User: The target is a DUF4259 domain-containing protein from Gammaproteobacteria: MAMGTWSFGNFDNDDAADHIAEIGQQLIGQIKEIIANDSKLEPDEPESAIVLCNMEILCCLVDGIKTRDVFLPLGPLPTGDTVKQWKEKYLTIWDSYIDGLAPDKEYKQLRRQIISETFDRFLFLVSYRESA

The starting binder is a nanobody: QVQLQESGGGLEQPGGSLRLSCATSGVDFDNAATGWYRQAPGKQRELVATFITEDYISYADFVEGRFTISRDNAKNTVYLQMNGLRPEDTAVYYCHALEMDLETWTLDDYWGQGTQVTVSS

Modelled complex:
């Protein structure tokens, strides 16, 4: 039986493509599960960090393939509208709880900007990768 | 290949206005996020305003109401209208493009060389 292999790289075969798609779907699945539970989005809960980390990891996987000339299939992505809704919910909860943690004013401002940019970069990824 | 060139910076008084321009070549506005970042000496670079998609603009919280991003697709140019300038707006302003490379399906970041905005105190 011929293997679905097309070059010599670690990702140039069907088994590797299935593997990275599963990783992509696990990262997205964690985001979905956490966002569905408001208490996990409170800024001092570890799960709220996982949402941001996973979005950044997904973007990094896309960025990384250009150095290896490899397409990494991530599986189905959420829609742009879904990511906009996730951003709104995340920031609404973050805004309502962050002052209770007594953050430094500069930290609060810069952290909010980073959170917003994280969602915006992922929004770009899902909006344009799916449409092409 | 993508090229970004900023212009329109300069010296202005508090309460004044400036319009920054970013001439682009090789950017397909239908497949790119384009916008503006700034960096003051000793500070981290920060978002000012970006078209994430043609229908969604992201502004930094400190900018809402004073600055307006726009673009002219026929001229391949992105603009930042800056009103109500304050001394804390003093920084180098960078044009940025985030593009989906349709041949490789990767995200590519492109930066201009920057234009200086100085608001006197």
């Amino acid at each position: 039986m011929a293997m679905g292999t097309w070059s010599f790289g670690n990702f140039d075969n069907d088994d590797a493509a299935d593997h990275i798609a599963e990783i992509g779907q696990q990262l997205i699945g964690q985001i979905k599960e956490i966002i569905a539970n408001d208490s996990k989005l409170e800024p001092d809960e570890p799960e709220s960090a996982i949402v941001l980390c996973n979005m950044e990891i997904l973007c990094c996987l896309v960025d990384g393939i250009k150095t290896r000339d490899v397409f990494l299939p991530l599986g189905p992505l959420p829609t742009g509208d879904t990511v906009k809704q996730w951003k709104e919910k995340y920031l609404t909860i973050w805004d309502s709880y962050i002052d209770g943690l007594a953050p430094d004013k500069e930290y609060k401002q810069l952290r909010r900007q980073i959170i917003s940019e994280t969602f915006d970069r992922f929004l770009f990824l899902v909006s344009y990768r799916e449409s092409a | 290949q993508v090229q970004l060139q900023e212009s329109g910076g300069g010296l202005e008084q508090p309460g004044g206005s400036l319009r920054l321009s970013c001439a682009t070549s090789g950017v397909d506005f239908d497949n790119a996020a384009t916008g503006w970042y700034r960096q003051a000496p000793g500070k981290q670079r920060e978002l000012v305003a970006t078209f994430i998609t043609e229908d969604y603009i992201s502004y930094a919280d400190f900018v809402e109401g004073r600055f307006t991003i726009s673009r002219d697709n026929a001229k391949n140019t992105v603009y930042l209208q800056m009103n109500g300038l304050r001394p804390e707006d003093t920084a180098v302003y960078y044009c940025h493009a985030l593009e989906m490379d349709l041949e490789t399906w990767t995200l590519d970041d492109y930066w201009g060389q920057g234009t200086q905005v100085t608001v006197s105190s």

Where does it sit?

Expert: It is modelled mainly against the target helix bearing D120, R121 and F124, with CDR3 also reaching target C59 and V62. All structures and binding effects here come from computation, not measurement. Numbering is sequential along each chain, not an antibody scheme.

User: Binder L107 touches target C59, V62, F124 and L125, with a backbone hydrogen bond to K66. Is binding impaired by L to E at position 107?

Expert: Yes, it is predicted to be impaired. Glutamate forms a salt bridge with target R121 but keeps only F124 of the old contacts. Charge probably suits this hydrophobic patch poorly. The baseline, our best design so far, stands.

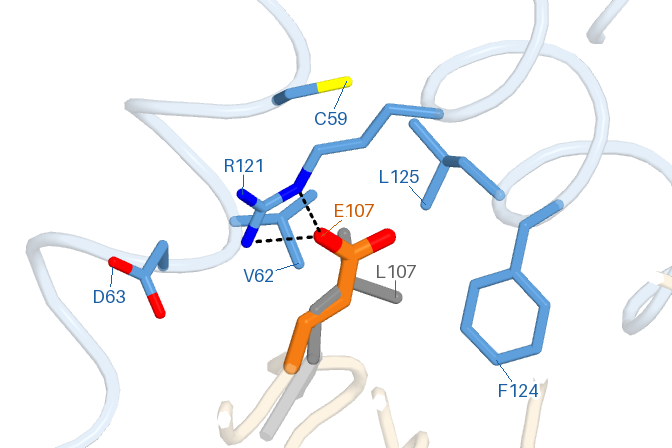
L to E at position 107 near target C59, R121 and F124, with the old side chain gray, the new orange and target residues blue. The close-ups each come from a single predicted structure, whose polar contacts are dashed; a bond that most other predictions lack is treated as absent in the text.

User: Would A to F at position 32, Y to I at 56, S to F at 58 and L to V at 107 hurt the binder's grip? On the target, the first grazes F124 and Y128, the second touches K84 and L123 and hydrogen-bonds to K87, and the third hydrogen-bonds to D120.

Expert: Yes, predicted binding weakens, and no reliable pose emerges. Losing two hydrogen-bonding hydroxyls may contribute.

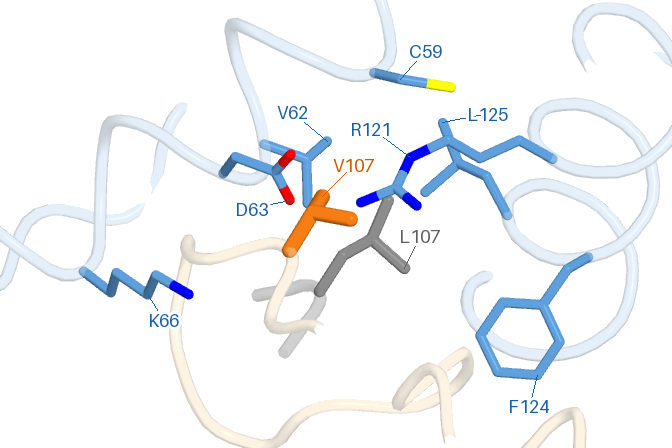
L to V at position 107, overlaid on the earlier pose near target V62 and F124.

User: Binder E99 only brushes target F124. Is the binder worse than the baseline after E to N at position 99?

Expert: No, it should bind about the same. Asparagine is equally peripheral, while contacts elsewhere come and go. The replacement is not kept.

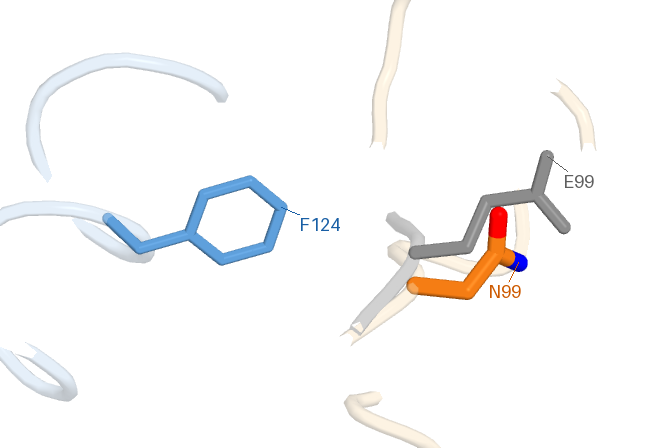
E to N at position 99 beside target F124.

User: Report the expected outcome of F to I at position 29, A to P at 33, T to P at 53 and E to D at 99. Binder F29 has no steady contact, A33 rests on target F124, and T53 grazes target S127.

Expert: Likely greatly impaired, with no dependable pose. The prolines may distort CDR1 and CDR2.

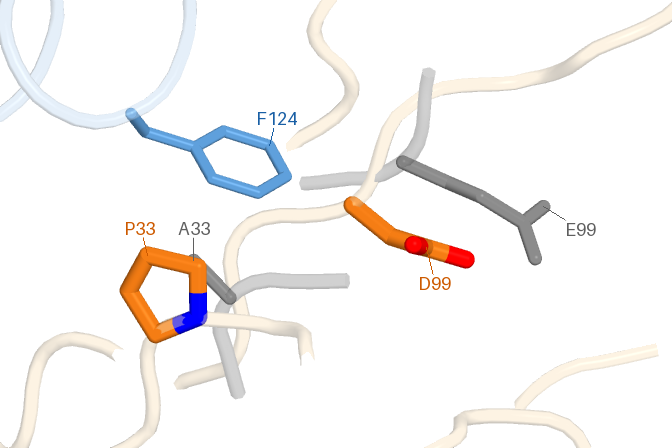
A to P at position 33 and E to D at 99, near target F124.

User: Would Y to E at position 56, L to Y at 98 and T to V at 106 help or hurt? Binder L98 lies against target R121 and F124, and T106 against target K66.

Expert: Hurt, by prediction. All three keep their packing partners, and valine adds target D63, but position 56 loses its hydrogen bond to target K87, one possible cause.

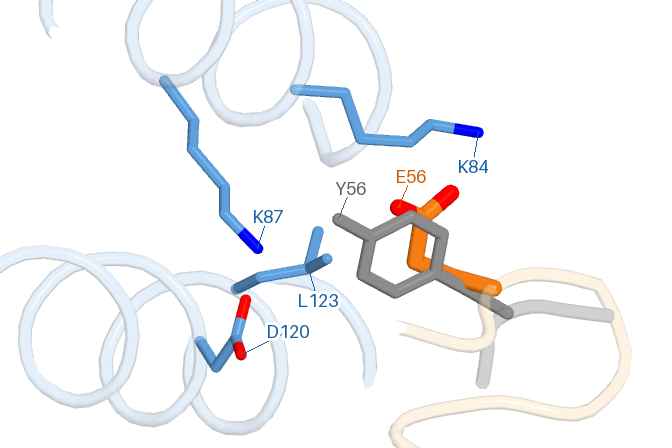
Y to E at position 56 near target K84, K87 and L123.

User: This round revisits contacts with target D120 and F124. Do A to P at position 33, S to K at 58, L to Y at 98 and L to P at 107 weaken the interaction?

Expert: Yes, the computed interaction weakens sharply, leaving the pose uncertain. Proline may strain the loops, and lysine may repel target K87.

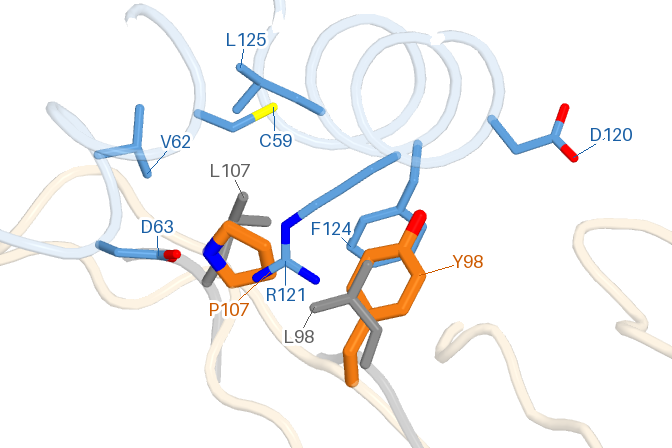
L to P at position 107 and L to Y at 98, overlaid on the earlier pose near target R121 and F124.

User: Back at the leucine on the hydrophobic patch, is binding impaired by L to M at position 107?

Expert: Not at all; predicted binding is enhanced. Methionine keeps leucine's contacts and adds target D63 and R121. Its longer, flexible, nonpolar chain probably fits the patch more fully. This becomes the baseline.

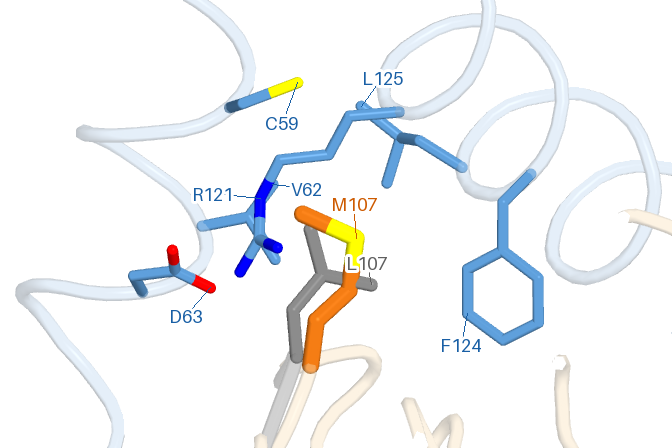
L to M at position 107 among target C59, D63, R121 and F124.

User: Would A to S at position 33, I to V at 52 and E to T at 103 hurt the grip? Binder I52 touches target D120, L123 and F124; binder E103 has no steady partner.

Expert: No, they should improve it, and all carry forward. Serine stays on target F124, while valine keeps only D120 and L123. Binder Y37 and S58 gain hydrogen bonds to target E117 and K87, though a salt bridge to target K66 disappears. The binder may settle better, but no single replacement can be credited.

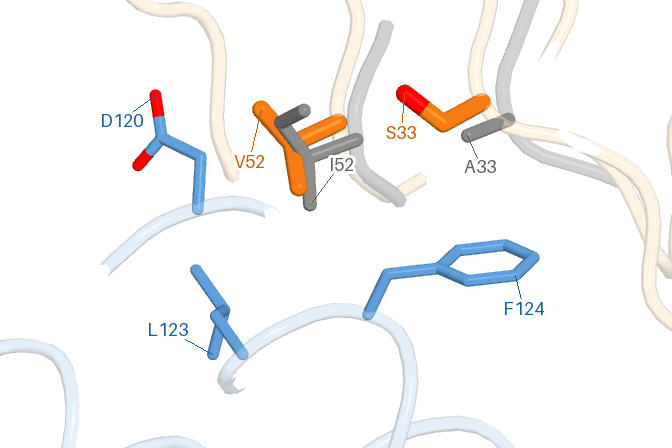
I to V at position 52 and A to S at 33, near target D120, L123 and F124.

User: Binder N31 now touches target Y128, and T106 target D63. Is the binder worse after N to I at position 31, V to R at 52, T to K at 103 and T to H at 106?

Expert: Yes, it is predicted to bind far worse and cannot be placed reliably. Arginine may be too large for valine's space.

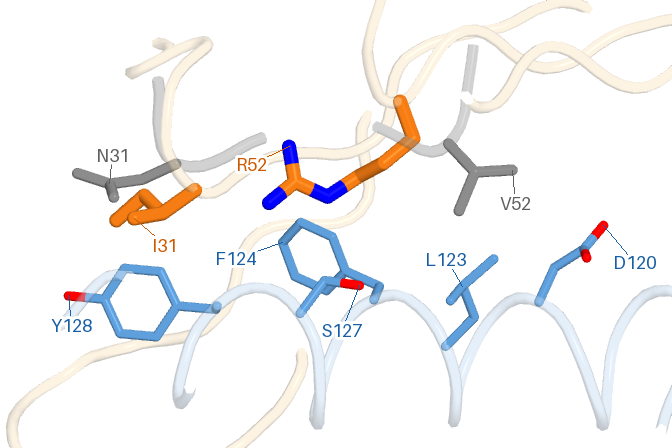
V to R at position 52 and N to I at 31, overlaid on the earlier pose near target L123 and Y128.

User: Binder I57 makes no lasting contact. What is expected from I to T at position 57?

Expert: Likely comparable binding. Threonine also stays clear of the target, and the baseline stands.

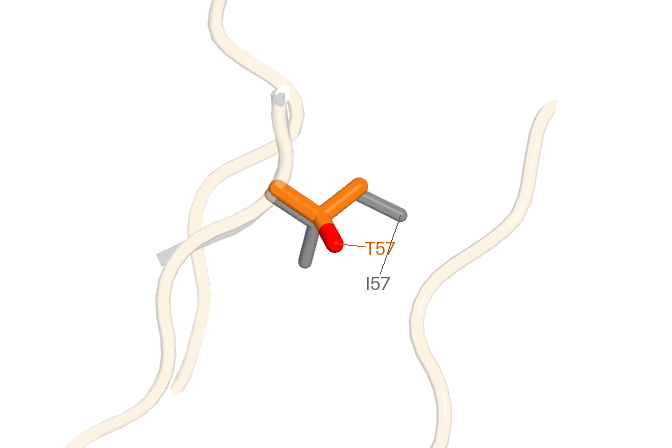
I to T at position 57, with no target residue close enough to draw.

User: Would D to N at position 30, S to D at 58, W to G at 105 and T to G at 106 help or hurt? Binder D30 lacks steady contacts, S58 hydrogen-bonds to target K87 and D120, and W105 covers target D69, V70, F71 and Y128.

Expert: Help, by prediction, so all four join the baseline. Aspartate forms a salt bridge with target K87, despite the like-charged D120 nearby. Binder G105 makes a backbone hydrogen bond to target R129, which binder M100 now touches too. The charge pair and a more flexible CDR3 may both contribute.

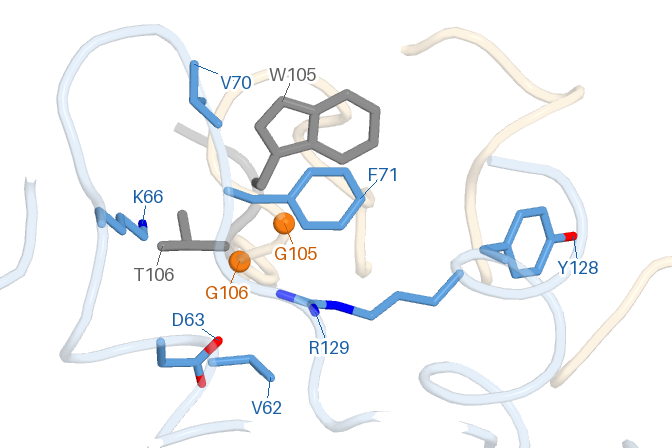
W to G at position 105 and T to G at 106, near target F71 and R129.

User: Do S to D at position 33, D to L at 55 and D to E at 108 weaken the interaction? The first rests on target F124, the second skims target K84, and the third has no steady partner.

Expert: Yes, the modelled interaction weakens greatly. The binder sits differently, with D33 pairing with target K32 and L55 against target A21, E22 and Q25. Charge beside target F124 may disfavor the original site.

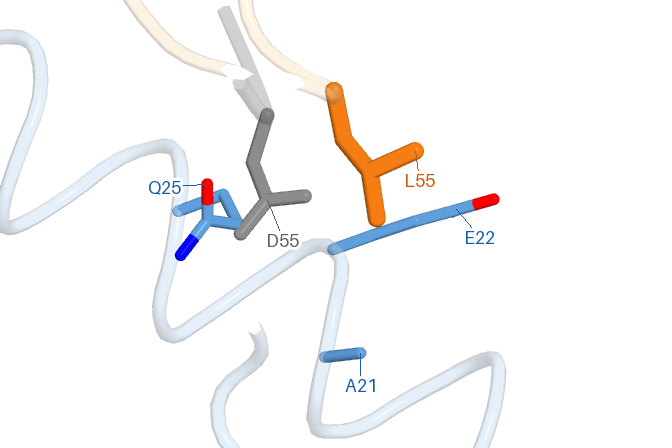
D to L at position 55 near target A21, E22 and Q25, with the old binder overlaid on the new pose.

User: Is binding impaired by Y to K at position 56, D to N at 58 and T to Y at 104? The first two engage target K87; the third grazes target V62, F71 and R129.

Expert: Yes, severely, in the prediction. The pose shifts, lysine pairs with target E130, and the new tyrosine finds no steady partner. Losing both links to target K87 plausibly matters.

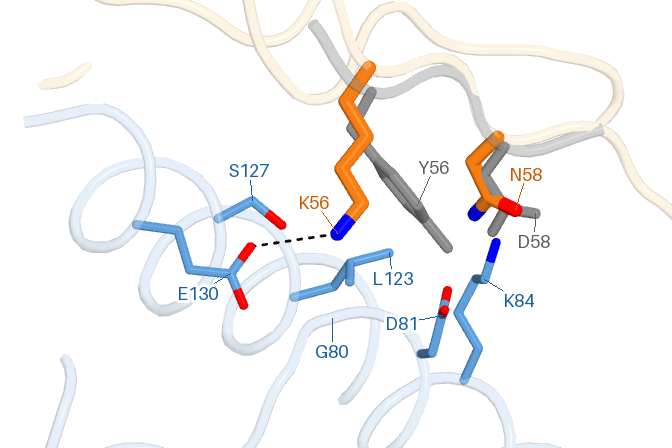
Y to K at position 56 and D to N at 58 near target K84 and E130, with the old binder overlaid on the new pose.

User: Would T to G at position 53, D to E at 58, M to I at 100 and G to F at 106 hurt the grip? Binder T53 touches target Y128, M100 spans target F124, L125, Y128 and R129, and binder G106 skims target V62, D63 and R129.

Expert: Yes, binding should be much weaker, with no trustworthy pose. Branching at 100 or bulk at 106 might crowd the interface.

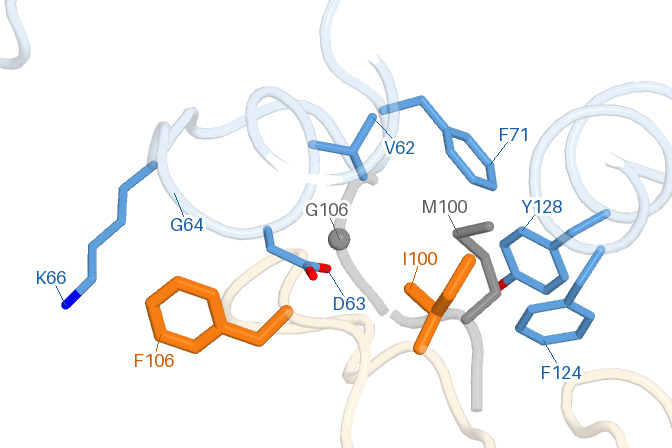
M to I at position 100 and G to F at 106, near target V62, F124 and Y128.

User: Binder M107 now contacts target C59, R121, F124 and L125, with a backbone hydrogen bond to D63. Is the binder worse after M to Y at position 107?

Expert: Yes, it is predicted to bind worse. Tyrosine hydrogen-bonds to the backbone of target C59 and reaches V62, but loses L125 and the bond to D63. A rigid ring probably fits less well.

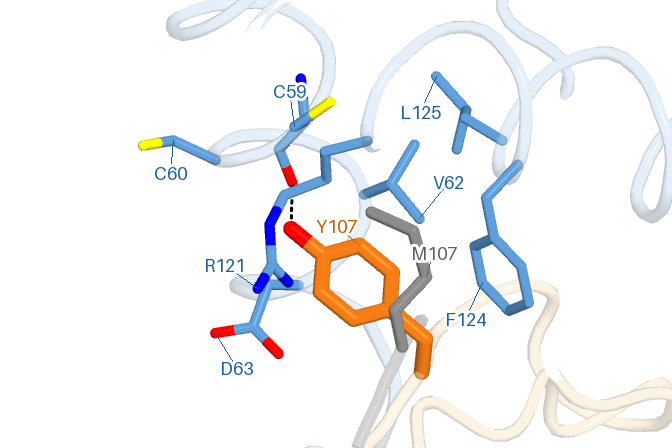
M to Y at position 107 near target C59, F124 and L125.

User: For that same methionine, report the expected outcome of M to R at position 107.

Expert: Likely far weaker than the baseline, without a reliable pose. As with glutamate, the patch seems to tolerate charge poorly.

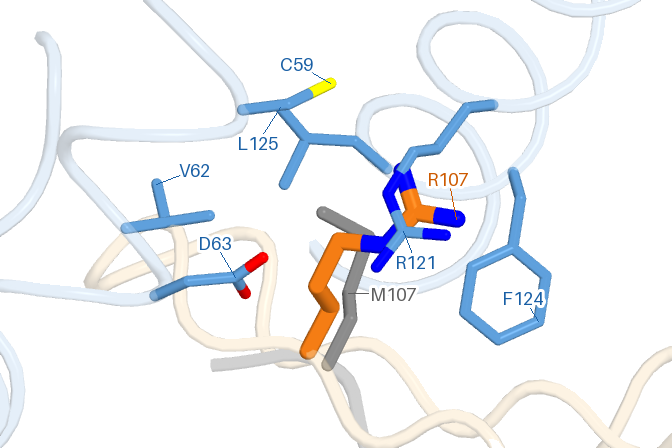
M to R at position 107, overlaid on the earlier pose near target C59, R121 and F124.

User: Binder N30 grazes target Y128. Would N to D at position 30 help or hurt?

Expert: Neither, really, by prediction. Aspartate grazes it too, suggesting this position adds little to the earlier joint gain. The baseline keeps asparagine.

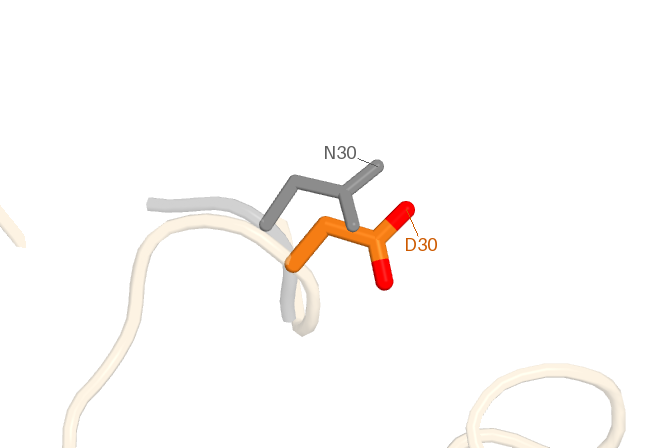
N to D at position 30, with no target residue close enough to draw.

User: Which design is best overall?

Expert: This one, predicted to bind far better than the start: QVQLQESGGGLEQPGGSLRLSCATSGVDFNNASTGWYRQAPGKQRELVATFVTEDYIDYADFVEGRFTISRDNAKNTVYLQMNGLRPEDTAVYYCHALEMDLTTGGMDDYWGQGTQVTVSS

It carries N30, S33, V52, D58, T103, G105, G106 and M107, and its interface is confidently modelled.

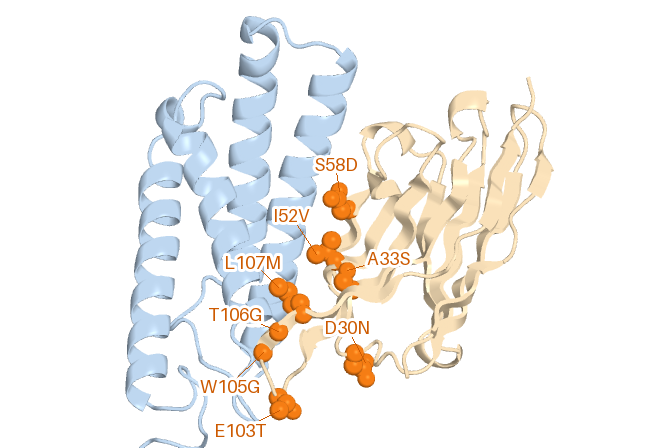
The final complex, target pale blue and binder pale orange, with changed side chains as orange spheres.

User: What does this target want from a binder?

Expert: The predictions favor nonpolar packing around target F124 from binder L98, M100 and M107. The clearest evidence is at 107, where flexible methionine beats leucine and tyrosine. Around this core, binder Y56 and D58 offer a hydroxyl and a negative charge to target K87, while binder D61 and D109 pair with target R112 and R121. Small residues at binder positions 33 and 52 and glycines at 105 and 106 are also favored, though, like D58, only as parts of combined replacements.

The predictions argue against either charge at binder position 107. Less certainly, they disfavor prolines in the contact loops, charge at 33 or 52, and giving up the bonds to target K87.